# A minibinder against a DUF2218 domain-containing protein

The starting design was an 86-residue minibinder that sat with its second helix against the target, a DUF2218 domain-containing protein from Micromonosporaceae, while its first helix supplied further contacts. All structures here were generated by a model, and the effects on binding were computed from them rather than measured.

Target sequence: MGEWRWLGYPYHMMITEGSAPTERAGRYLKQVLSHFSHKIDVELAEDRGTAVFGAGRAELTATPEALVVRIEAADAEQAANVERVIVSHAERFGEKDGLRFGQFTPVAAA

Starting binder sequence: NNNEKTVKIKVSKKNKRPIRIFKKALAILKKLAEEDEDAEELYFEVAYYLGESEEALEKKEDDEIAYLEMPESVFKKLLAKLAAAQ

Backbone model:
Amino acid sequence: MGEWRWLGYPYHMMITEGSAPTERAGRYLKQVLSHFSHKIDVELAEDRGTAVFGAGRAELTATPEALVVRIEAADAEQAANVERVIVSHAERFGEKDGLRFGQFTPVAAA
Amino acid sequence: NNNEKTVKIKVSKKNKRPIRIFKKALAILKKLAEEDEDAEELYFEVAYYLGESEEALEKKEDDEIAYLEMPESVFKKLLAKLAAAQ
């Protein structure tokens, strides 16, 4: 990665965000992150947590009204790979409650 | 189905052993799910009912009884899958 930057190739972080409306966001955040905690680097707190995949990093936030997922990856393809893994597992855990994510959209880096 | 029989196991904040046992069962299902789609579906289904039980218990005082509940059909599938994994 660093080697390619000095060759003049641009390196841009792709950041995307999506959410699923729910009053049980903390439950699903814990279930998703606990699911991965033995295979990848996971940090878990009461209302937020992170998981670091090979394709990128996911940050989950539980609000009273939604489970929010922010993804940081090298490009759109890798962001979509992380999205697919997170969304599929969260929706499986929340299937009986109708948990569904809306479309993920790019977010400007701060 | 509203008429389906359920398994009900008493739990409290001071006796969470049934929850711990079912969490160990989830870990087994998770490994089986790598090669078994039925185990994968069952894993998420059991996880749902454990989540219900944990939420219900969170609302209780230390000595109050809550229940770990799941449909009898789900529990029987779990036992069969665990037995086959021996």

On the binder's second helix, Tyr43, Phe44 and Ala47 gathered around the target's Phe93, and Tyr48 and Tyr49 lay against the target's Lys96. Acidic residues on that helix formed salt bridges to the target: Glu40 to Arg92, Glu45 to Lys96, and Glu52 and Glu55 to Arg24 and Arg27. From the first helix, Lys30 reached the target's His35 and Glu34 its Lys39.

Each design below was made from the best design so far and compared with it. All mutations are in the binder.

## The aromatic face and its polar neighbours

Y48D was predicted to be very damaging. The binder's Tyr48 had rested against target Lys96 and made a backbone hydrogen bond to Arg27, but with aspartate the model found no reliable placement for the binder. An acid might look attractive beside those basic residues, yet it probably could not replace the broad surface of a ring.

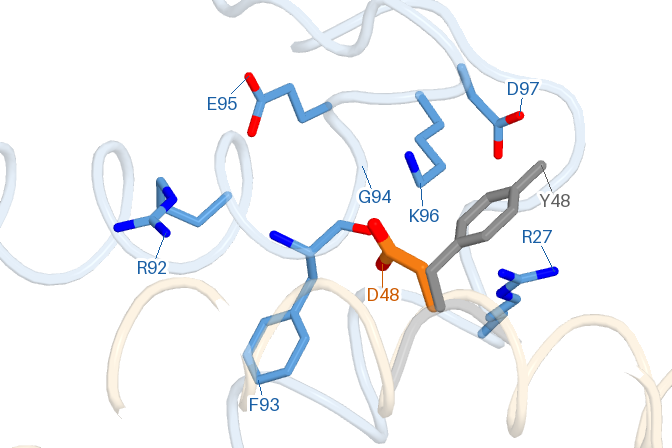
Y48D laid onto the earlier pose, with the old side chain in gray, the new one in orange, and target residues including Arg27, Lys96 and Asp97 in blue. The close-ups each come from a single predicted structure, whose polar contacts are dashed; the text counts only contacts that most of the models share.

F44V made the design much less likely to bind, by the model. The binder's Phe44 had lain against target Arg92 and Phe93, and the valine design had no convincing bound arrangement. Valine is shorter, lacks an aromatic face and is less comfortable in a helix, any of which could have mattered.

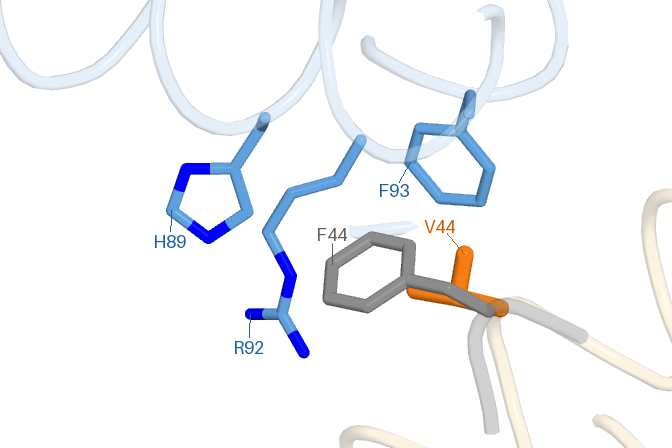
F44V beside target His89, Arg92 and Phe93.

Together, E34G and E52Q were predicted to do severe damage. They removed the charges that paired binder Glu34 with target Lys39 and binder Glu52 with target Arg24 and Arg27, and the docking became uncertain. Lost attraction is a plausible cause, though glycine may also have loosened the first helix.

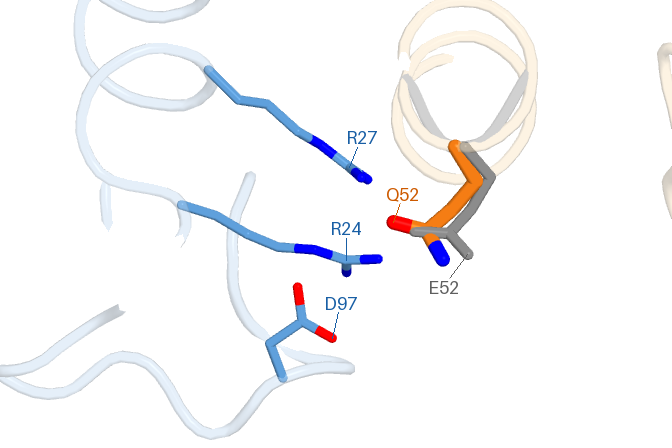
E52Q laid onto the earlier pose near target Arg24, Arg27 and Asp97.

K30N with Y48W was predicted to be strongly advantageous. The binder's Asn30 kept lysine's hydrogen bond to the backbone of target His35 and traded packing against that residue for a further hydrogen bond. Trp48 kept tyrosine's contacts and also spread against target Arg27 and Asp97, as its larger ring system would allow.

Elsewhere, binder Glu40 lost its salt bridge to target Arg92, Tyr49 drew back from target Lys96, and Glu52 no longer sat close to the like charge of target Asp97. The gain cannot be assigned to either mutation alone. Both were carried forward in what was now the best design so far.

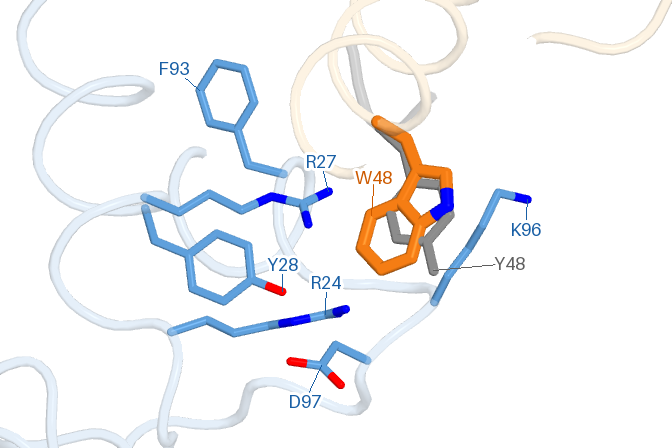
Y48W among target residues including Arg27, Lys96 and Asp97.

## Around the target's Phe93, Gln31 and Arg92

With F44W and A47M, the binder was far less likely to bind, by the model. Both larger side chains retained the old contacts, with Trp44 also reaching target His89 and Met47 pressing against target Gln31, while binder Asn30 lost a hydrogen bond to target His35. The added bulk may have shifted how the binder sat, so touching more of the target did not mean a better fit.

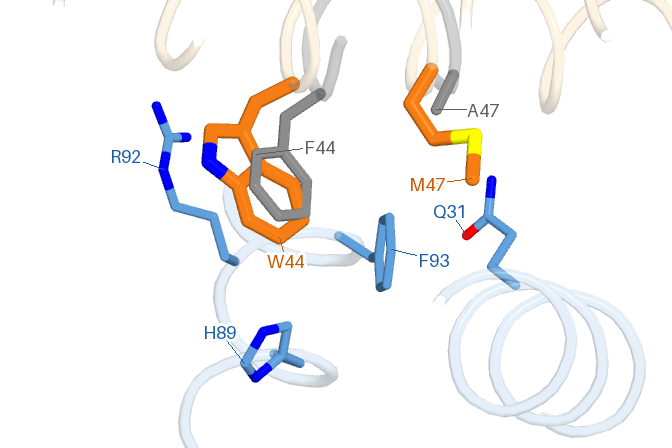
F44W and A47M with target Gln31, His89, Arg92 and Phe93.

The prediction for N30Q plus F44L was heavy damage. The binder's longer Gln30 hydrogen-bonded to the target's Ser34 and His35 backbone and to His38, and Leu44 still met target Arg92 and Phe93. Target His35 gained a hydrogen bond from binder Glu40 but lost the one from Tyr43, and binder Glu52 stopped leaning on target Arg27. Either this rearrangement or the missing ring could have been responsible.

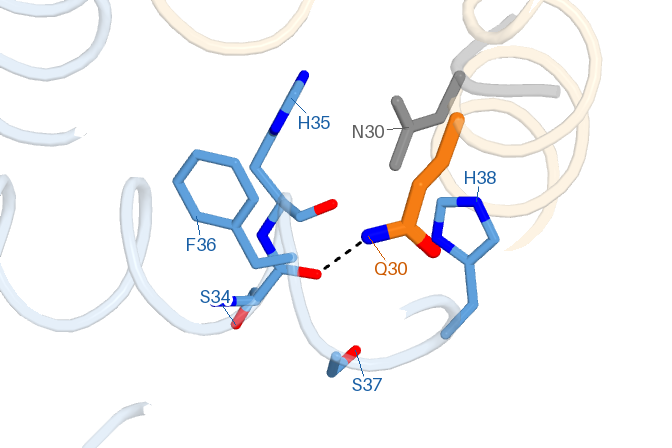
N30Q beside the target stretch from Ser34 to His38.

F44P was predicted to be damaging. Proline still touched target Arg92 and Phe93, but the salt bridge to Arg92 passed from binder Glu41 to Glu40, and binder Tyr43 lost its hydrogen bond to target His35. Proline lacks a backbone NH and may have distorted the helix locally. The contacts do not explain why it cost less than valine had in the starting design.

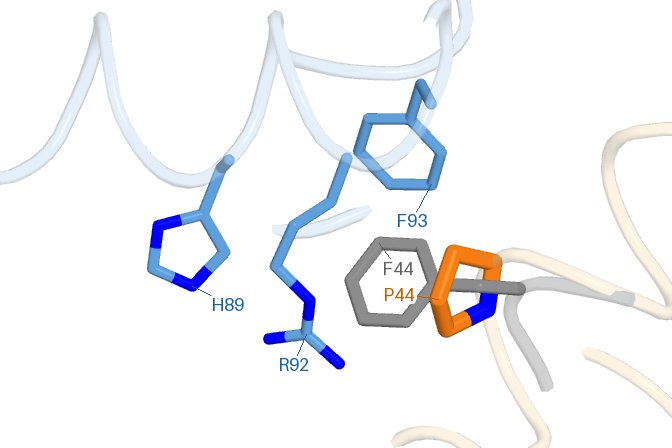
F44P facing target His89, Arg92 and Phe93.

By the model, G51L left the binder much less likely to bind. Gly51 had only grazed target Arg27 and Gln31, whereas leucine pressed against them and Tyr28, and binder Glu55 lost its packing against target Arg24. Leucine normally suits a helix better than glycine does, so the likely inference is that this spot needed room for a close approach.

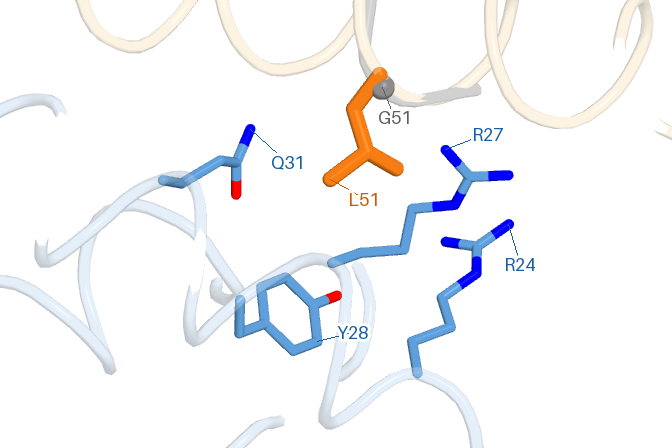
G51L among target Arg24, Arg27, Tyr28 and Gln31.

Combining A47G and Y49K was predicted to be highly damaging, and the model could not settle on a complex. The binder's Ala47 had touched target Phe93, while Tyr49 only brushed target Lys96. Glycine removed a methyl group and added flexibility, and lysine put a positive charge near another. Their effects could not be separated.

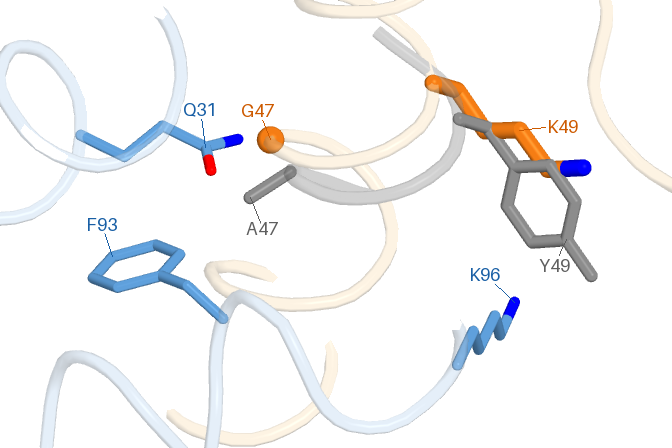
A47G and Y49K with target Gln31, Phe93 and Lys96.

The design carrying F44D and A47S was far less likely to bind, according to the model, and its position on the target was unresolved. The binder's Phe44 and Ala47 had both offered nonpolar surface to target Phe93. A carboxylate and a hydroxyl are costly to take out of water, which probably outweighed any attraction between aspartate and target Arg92.

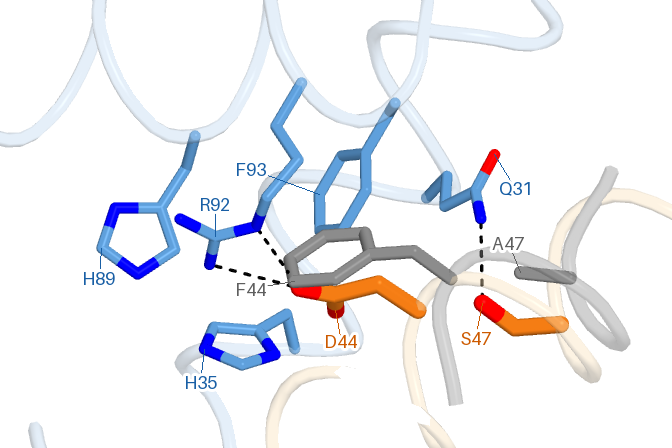
F44D and A47S near target residues including Gln31, Arg92 and Phe93.

E40D was predicted to be advantageous. In the best design so far, binder Glu40 had made only glancing contact with target Arg92, but Asp40 formed a salt bridge with it. Aspartate carries the same charge on a shorter, less flexible side chain, which may have held it in a better position. E40D was carried forward alongside K30N and Y48W.

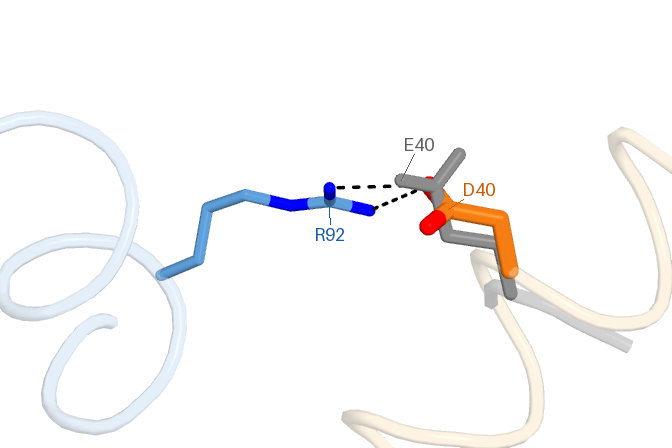
E40D beside target Arg92.

## The target's Arg24 and Arg27 patch

The charge reversals E52R and E55R were predicted to be severely damaging. Both binder glutamates had formed salt bridges with target Arg24 and Arg27, and with arginines in their place no dependable complex emerged. Repulsion between the now positive binder surface and the target's basic patch is the simplest reading.

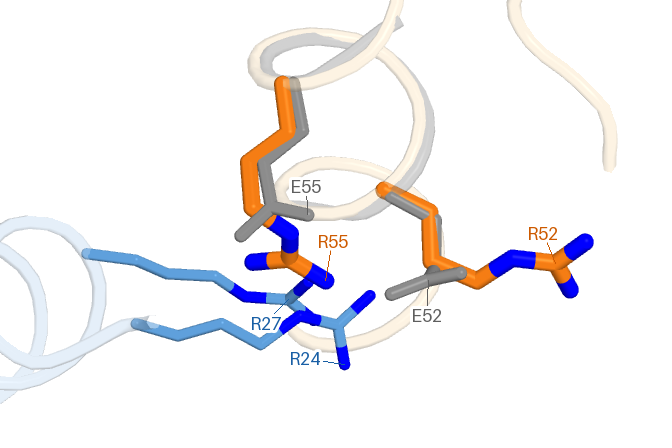
E52R and E55R laid onto the earlier pose opposite target Arg24 and Arg27.

E52D made binding less likely, by the model. The binder's Asp52 still formed salt bridges with target Arg24 and Arg27, so the contacts alone do not explain the drop. Perhaps the shorter side chain reached them with poorer geometry. The same substitution had helped at binder position 40, a reminder that the preferred length of an acid depends on its site.

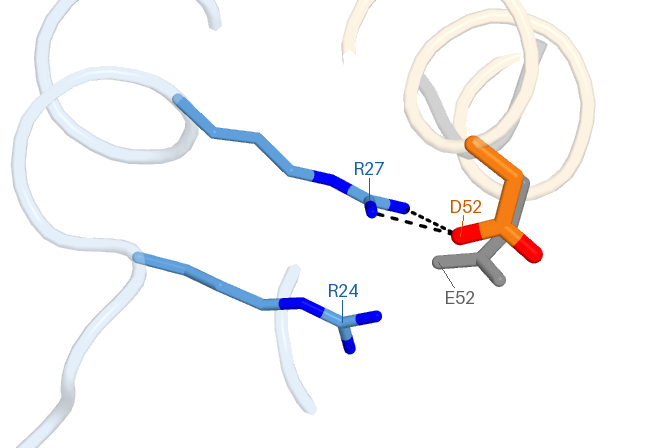
E52D with target Arg24 and Arg27.

For N30L with E55K, the model predicted major damage and gave no trustworthy binding arrangement. A leucine side chain cannot hydrogen-bond to target His35 as asparagine can, and lysine put a positive charge where binder Glu55 had paired with target Arg24 and Arg27. Either change, or both, could account for the result.

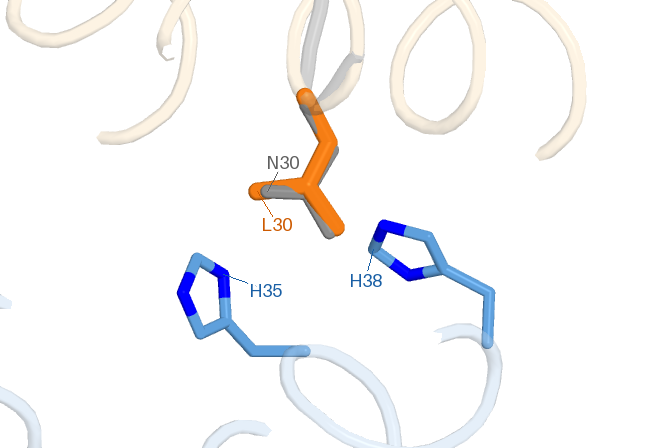
N30L laid onto the earlier pose near target His35 and His38.

## The rings at binder positions 43, 44 and 48

Y43W was predicted to be very damaging. Like tyrosine, the binder's Trp43 lay against target His35 and Phe93. Meanwhile binder Phe44 gained contact with target His35 and His89, and binder Trp48 with target Tyr28. These additions offer no clear reason for the loss, although the bulkier ring may have nudged the helix into a less favorable position.

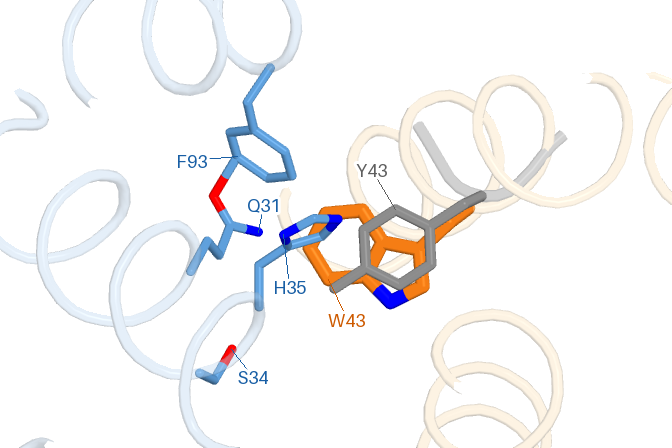
Y43W among target Gln31, Ser34, His35 and Phe93.

Y43L was predicted to be tolerated, leaving the design about as likely to bind as before. Leucine kept the contacts with target His35 and Phe93, while binder Asn30 settled against His35 and binder Glu41 lost its salt bridge to target Arg92. This suggests that a moderately sized hydrophobic side chain was enough here. With no clear gain, Tyr43 stayed.

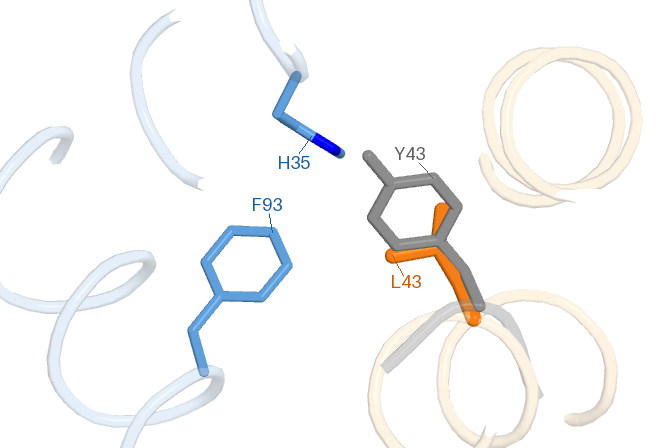
Y43L beside target His35 and Phe93.

A47S together with W48F made the binder much less likely to bind, by the model. Ser47 retained alanine's contacts with target Gln31 and Phe93, but brought a hydroxyl to a nonpolar neighbour. Phe48 kept the backbone hydrogen bond and the contact with target Lys96, yet no longer covered Arg27 or Asp97. Binder Glu41 also lost its salt bridge to target Arg92. Both the smaller ring and the added polarity may have contributed.

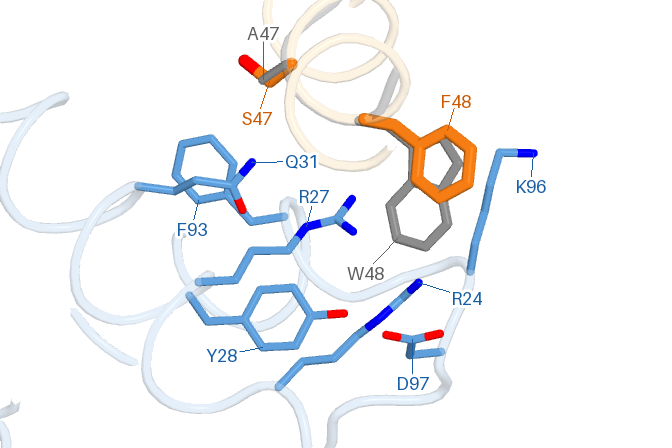
W48F and A47S with target residues including Arg27, Gln31, Phe93, Lys96 and Asp97.

Pairing W48Y with E52N was predicted to be strongly damaging, and the binder could not be placed with any certainty. Its Trp48 had spanned target Arg27, Lys96 and Asp97, and its Glu52 had paired with target Arg24 and Arg27. Shrinking the ring and neutralizing the acid plausibly undermined the same region around Arg27.

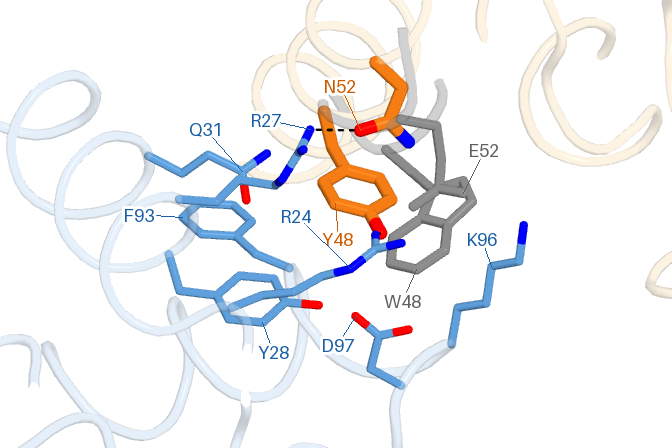
W48Y and E52N near target residues including Arg24, Arg27, Lys96 and Asp97.

With F44Y and E52D, the design was less likely to bind, by the model. The binder's Tyr44 kept phenylalanine's contacts with target Arg92 and Phe93, and Asp52 kept the salt bridges to target Arg24 and Arg27. E52D alone had caused a broadly similar setback, so it may explain this one, and tyrosine did not make up for it.

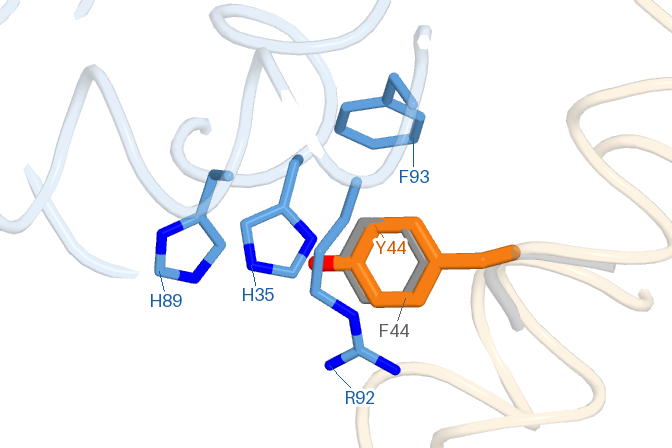
F44Y beside target His35, His89, Arg92 and Phe93.

## The interface as a whole

The best design overall carried K30N, E40D and Y48W. By the model, it was far more likely to bind than the starting design, and its interface was predicted with confidence.

Final binder sequence: NNNEKTVKIKVSKKNKRPIRIFKKALAILNKLAEEDEDADELYFEVAWYLGESEEALEKKEDDEIAYLEMPESVFKKLLAKLAAAQ

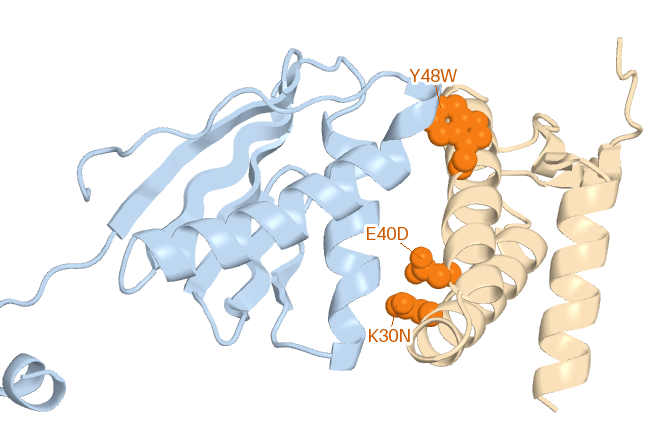
The whole final complex, with the target in pale blue, the binder in pale orange and the side chains that differ from the start as orange spheres.

Against this target, the predictions favored a helix with a hydrophobic centre and acids on either side. In the centre, binder Phe44, a small Ala47 and either tyrosine or leucine at position 43 met the target's Phe93, while binder Gly51 appeared to leave room near target Arg27 and Gln31. Binder Trp48, lying across target Arg27, Lys96 and Asp97, was favored in combination with Asn30, which hydrogen-bonded to target His35. On the flanks, the preferred acids were Asp40, accompanied by Glu41, at the target's Arg92, and Glu52 and Glu55 at its Arg24 and Arg27.

The predictions argued against extra bulk at binder positions 43 and 51, valine or proline at 44, aspartate at 48 and a shorter acid at 52. Designs that neutralized or reversed the acids facing target Arg24 and Arg27, or replaced binder Ala47, also fared poorly, though each carried more than one mutation. Overall, the model appeared to favor matched charge and side chains sized to their sites over simply adding contact.